User: The target is the gamma-butyrobetaine hydroxylase-like N-terminal domain-containing protein from Pseudomonadota.

Target sequence: MISPTEIVLDHPARTLTLSWPDGHTQRIGYAQLRVDCPCAECRKIRLDGGRVDARPDLTLDSLEAAGYGIRAVFGDGHARGIYPWPYLADMTARP

Starting nanobody, numbered sequentially: EVQLVESGGGLVQAGGSLRLSCVASGILTDNSALAWYRQPPGNERDWVATIYRSWTKYADSVKGRFTVSRDNAKNTLYLQMNSLEPEDTATYYCWDIFDDIWGQGTLVTVSS

Model: All structures and binding effects here are predicted by computation, not measured.

User: What does the binder mutation I97->Q do?

Model: It underperforms badly in silico. I97, in CDR3, rests against the target's I82, and with glutamine no reliable complex is predicted. A polar amide probably suits this hydrophobic spot poorly.

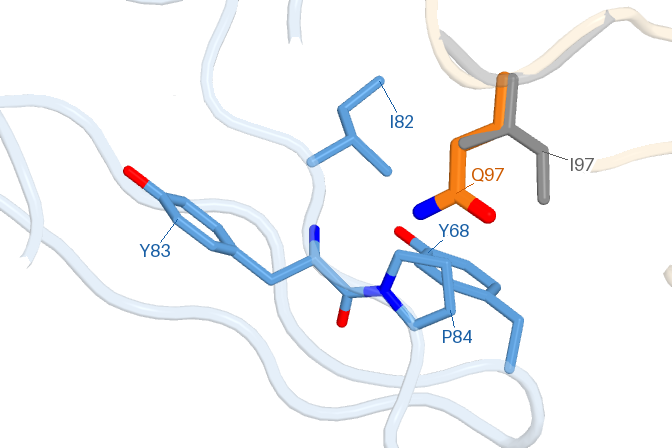
I97->Q overlaid on the earlier pose near target Y68, I82 and P84, with the old side chain gray, the new one orange and target residues blue. Each close-up shows one of several predicted models, with close polar atoms joined by dashes; the text goes by what most predictions agree on, which may be fewer bonds.

User: And F98->M, next door?

Model: It ties with the starting design by the score, and is not kept. Methionine retains phenylalanine's contacts with target P38, P84 and Y87 but loses the backbone hydrogen bond to A40. New contacts elsewhere, including a salt bridge from binder D100 to target R71, may compensate.

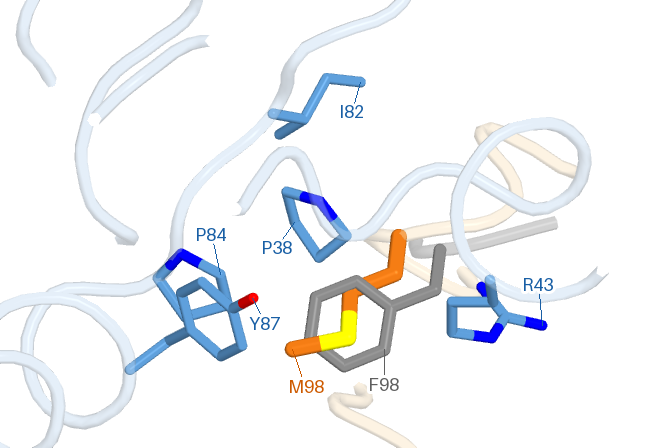
F98->M beside target P38, P84 and Y87.

User: How about D99->E?

Model: This mutant is superior by the score and becomes the running best. Either acid forms a salt bridge from CDR3 to target R43. Glutamate's extra reach may ease that pairing, though the contacts don't settle it: binder W95 actually loses target Y68, and binder F98 loses Y87.

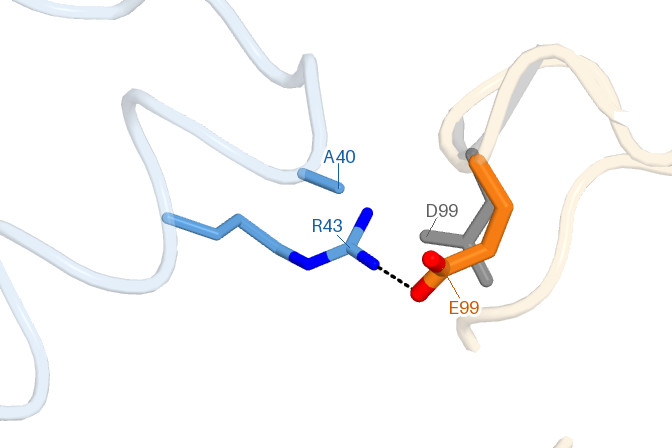
D99->E with target A40 and R43.

User: What happens with A33->S in CDR1?

Model: It underperforms the running best in silico. Alanine and serine both just graze target P84, so the contacts leave the drop unexplained.

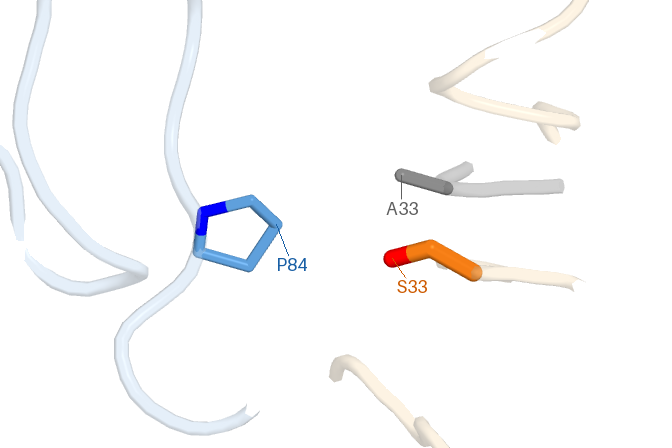
A33->S near target P84.

User: And Y52->K in CDR2?

Model: By the score, it is far inferior. The tyrosine lies against target P86 and Y87, while the lysine mutant finds no convincing placement. A charge is probably unwelcome on that patch of rings.

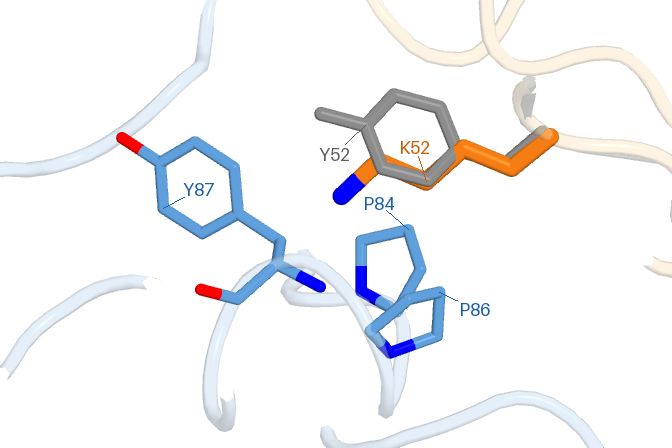
Y52->K overlaid on the earlier pose by target P84, P86 and Y87.

User: What about R53->V, K57->A and F98->I together?

Model: The combination underperforms heavily in silico, and its binding mode is uncertain. In the running best, R53 pairs with target D90, K57 touches G67, and F98 meets P38, R43 and P84 while bonding to A40's backbone. All are disturbed at once, so no single mutation can be blamed.

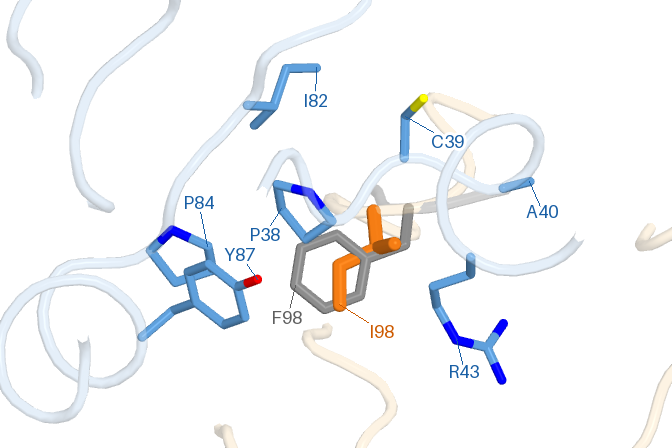
F98->I among target P38, A40, R43 and P84.

User: What does R53->I do alone?

Model: It is inferior by the score. Isoleucine cannot replace the salt bridge to target D90 and finds no lasting partner, while binder W47 loses target Y68. The charge pair in CDR2 appears to matter.

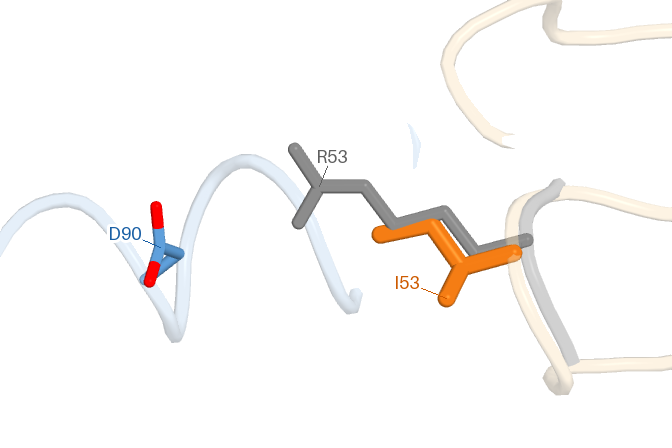
R53->I near target D90.

User: How do Y52->F, R53->D and F98->Y fare together?

Model: They underperform by a wide margin in silico, yielding no dependable complex. Aspartate would put a negative charge near target D90, where arginine makes a salt bridge. Repulsion is plausible, but the hydroxyl removed at 52 or added at 98 could also contribute.

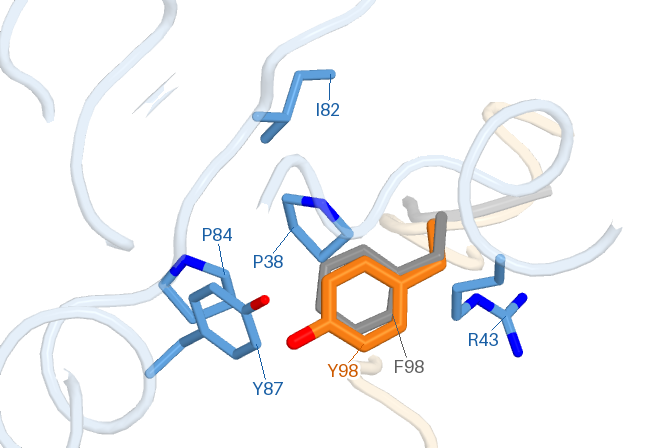
F98->Y beside target P38, R43, P84 and Y87.

User: What about Y52->M?

Model: This mutant is inferior by the score. Methionine keeps tyrosine's contacts with target P86 and Y87 and adds P84, so lost partners are not the explanation. A flat, rigid ring may fit there better than a flexible chain.

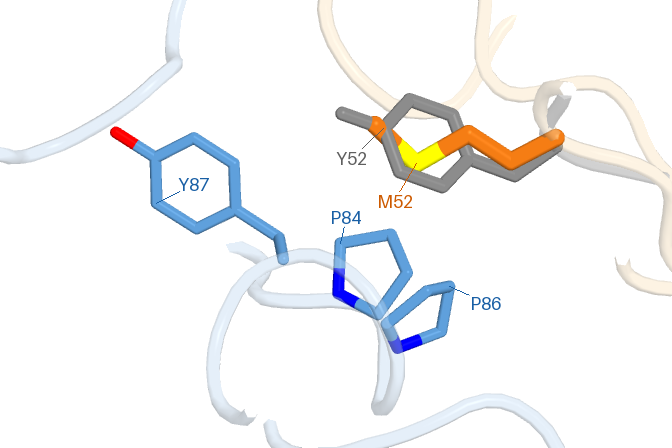
Y52->M against target P84, P86 and Y87.

User: And W55->V, also in CDR2?

Model: In silico, it underperforms. Tryptophan spans target M1, Y68, W85 and P86, whereas valine reaches only P86, and binder T50 loses target Y68 too. The short side chain seems to give up contacts without offering anything in return.

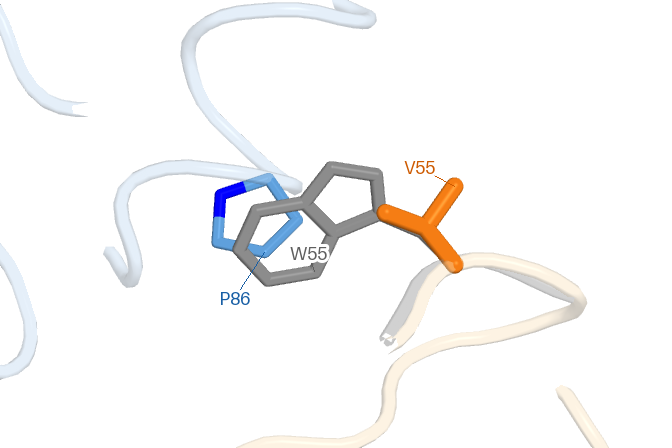
W55->V by target P86, with the old binder overlaid on the new pose.

User: What comes of N31->D, T56->S and D100->E?

Model: Together they outperform in silico, and all three carry forward. Binder positions 31 and 56 have no stable target contact before or after. D100 has none either, but E100 forms a salt bridge with target R80, touches A40 and hydrogen-bonds to its backbone. Framework Y37 also gains a hydrogen bond to target Y68. The longer acid is a plausible cause, though no mutant isolates it.

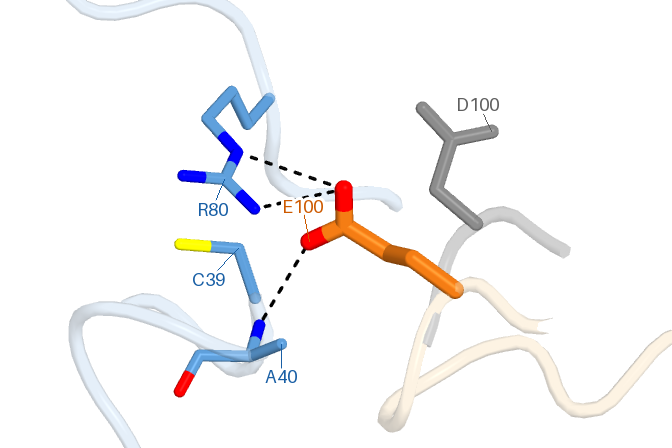
D100->E with target C39, A40 and R80.

User: How does T50->H do?

Model: It is far inferior to the new running best by the score. This CDR2 threonine sits against target Y68, and with histidine the complex cannot be placed with confidence. The larger ring may crowd the site.

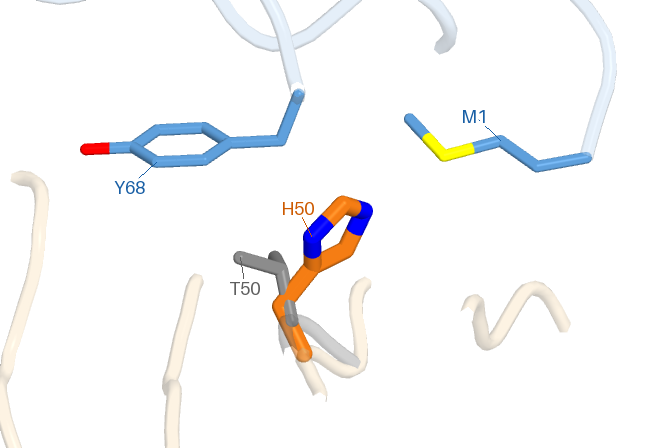
T50->H near target M1 and Y68.

User: What about I97->F?

Model: It underperforms severely in silico, with no trustworthy arrangement predicted. Isoleucine nestles against target Y68 and I82. Phenylalanine is hydrophobic too, which suggests that shape matters here as well.

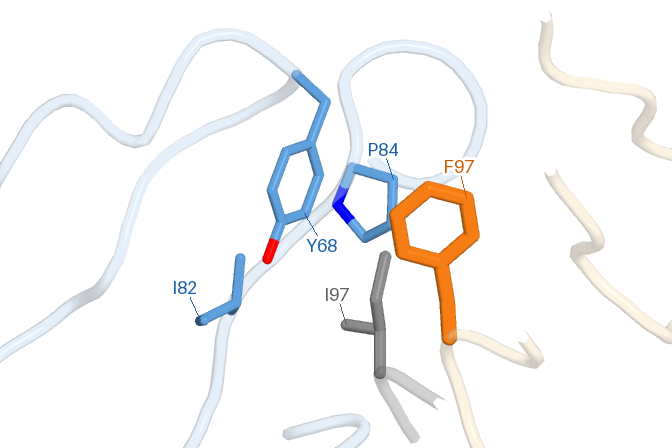
I97->F beside target Y68, I82 and P84.

User: And W55->Q?

Model: The mutant is superior by the score and becomes the running best. Glutamine gives up tryptophan's contacts with target Y68 and W85 but keeps P86, touches M1 and hydrogen-bonds to the backbone of I2. Binder S56 gains a backbone hydrogen bond with target M1, binder K57 also meets M1, and binder Y52 adds P84. Unlike valine, glutamine has both reach and a polar tip, which seems to help CDR2 engage the target's N-terminus.

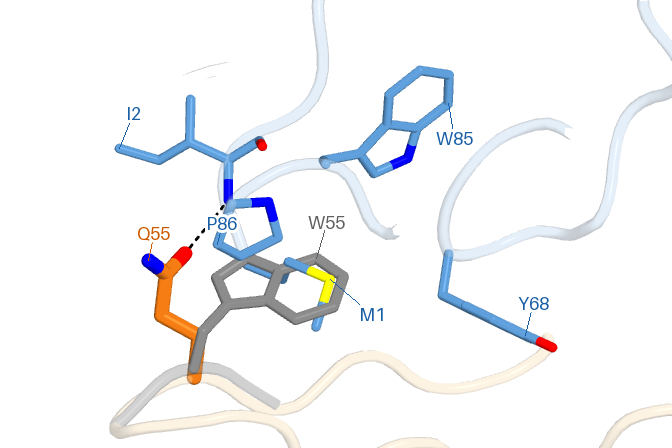
W55->Q among target M1, I2, Y68, W85 and P86.

User: What does I97->Y do?

Model: By the score, it is greatly inferior. Tyrosine keeps target Y68 but trades I82 for P84 and P86, and the nanobody settles differently. Binder Y37 loses its hydrogen bond to target Y68, and binder W47 leaves G67 and Y68 for M1. The ring probably cannot fit where isoleucine sits.

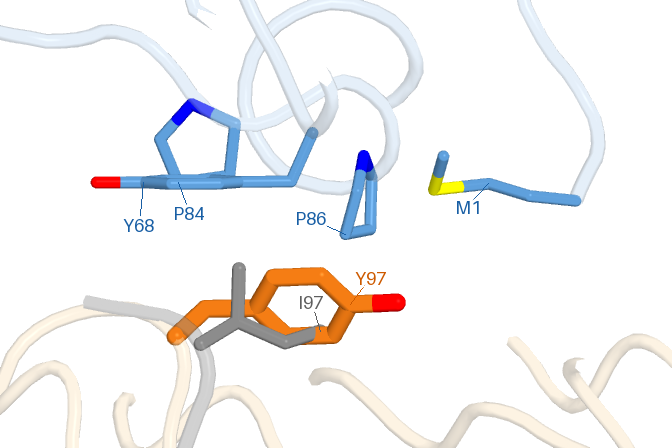
I97->Y near target Y68, P84 and P86, with the old binder overlaid on the new pose.

User: How about Q55->S, S56->A and I97->L together?

Model: This mutant underperforms sharply in silico. Binder positions 55 and 56 lose their target contacts, including the hydrogen bonds to I2 and M1. Leucine leaves target Y68 and I82 for M1, P84 and P86, and the nanobody moves much as with I97->Y. That resemblance points toward position 97, but the three effects cannot be separated.

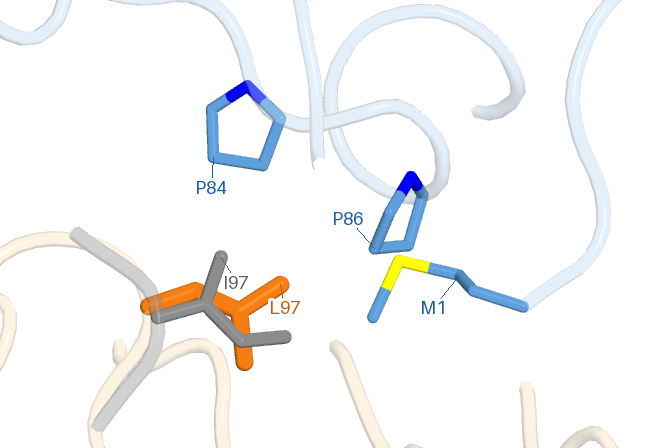
I97->L near target M1, P84 and P86, with the old binder overlaid on the new pose.

User: And Y52->E?

Model: It is far inferior by the score. Tyrosine covers target P84, P86 and Y87, and glutamate leaves no credible complex. Given the lysine result, this patch seems to reject either charge.

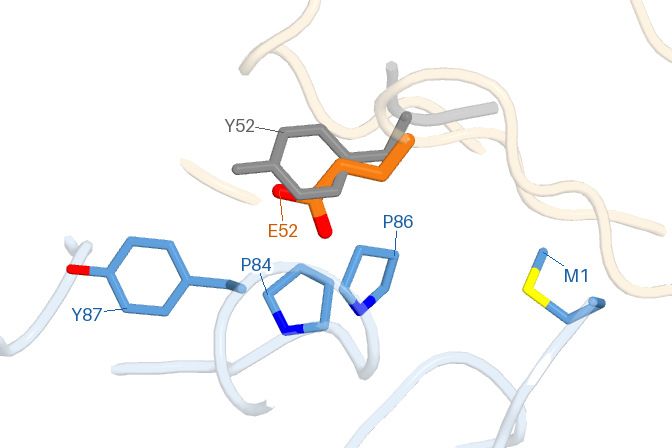
Y52->E beside target P84, P86 and Y87.

User: Which design is best overall?

Model: It is the one carrying N31->D, W55->Q, T56->S, D99->E and D100->E. It far outperforms the starting nanobody in silico, and its interface is predicted with confidence.

Final sequence: EVQLVESGGGLVQAGGSLRLSCVASGILTDDSALAWYRQPPGNERDWVATIYRSQSKYADSVKGRFTVSRDNAKNTLYLQMNSLEPEDTATYYCWDIFEEIWGQGTLVTVSS

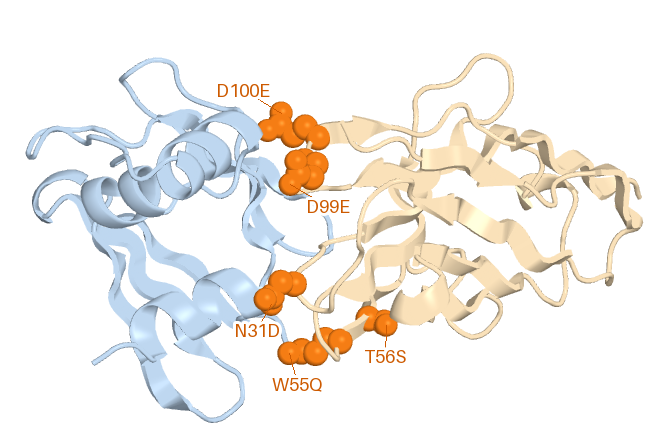
The final complex, with the target pale blue, the binder pale orange and side chains that differ from the start as orange spheres.

User: What does this target want from a binder?

Model: The predictions favor a snug, largely hydrophobic center. Binder I97 fits against target Y68 and I82, and binder Y52 lays its ring over P84, P86 and Y87. Binder F98 covers target P38, P84 and Y87, with methionine about as good in the one comparison made. A small T50, with framework Y37 and W47, engages target Y68.

Around that center, they favor complementary charges: binder R53 for target D90, and glutamates at 99 and 100 for target R43 and R80, though E100 appears only alongside other mutations. At the target's N-terminus, they favor a long polar side chain, binder Q55, supported by the backbone of S56.

They disfavor glutamine or aromatic rings at binder position 97, charges or methionine at 52, histidine at 50, valine at 55, serine at 33 and loss of the positive charge at 53.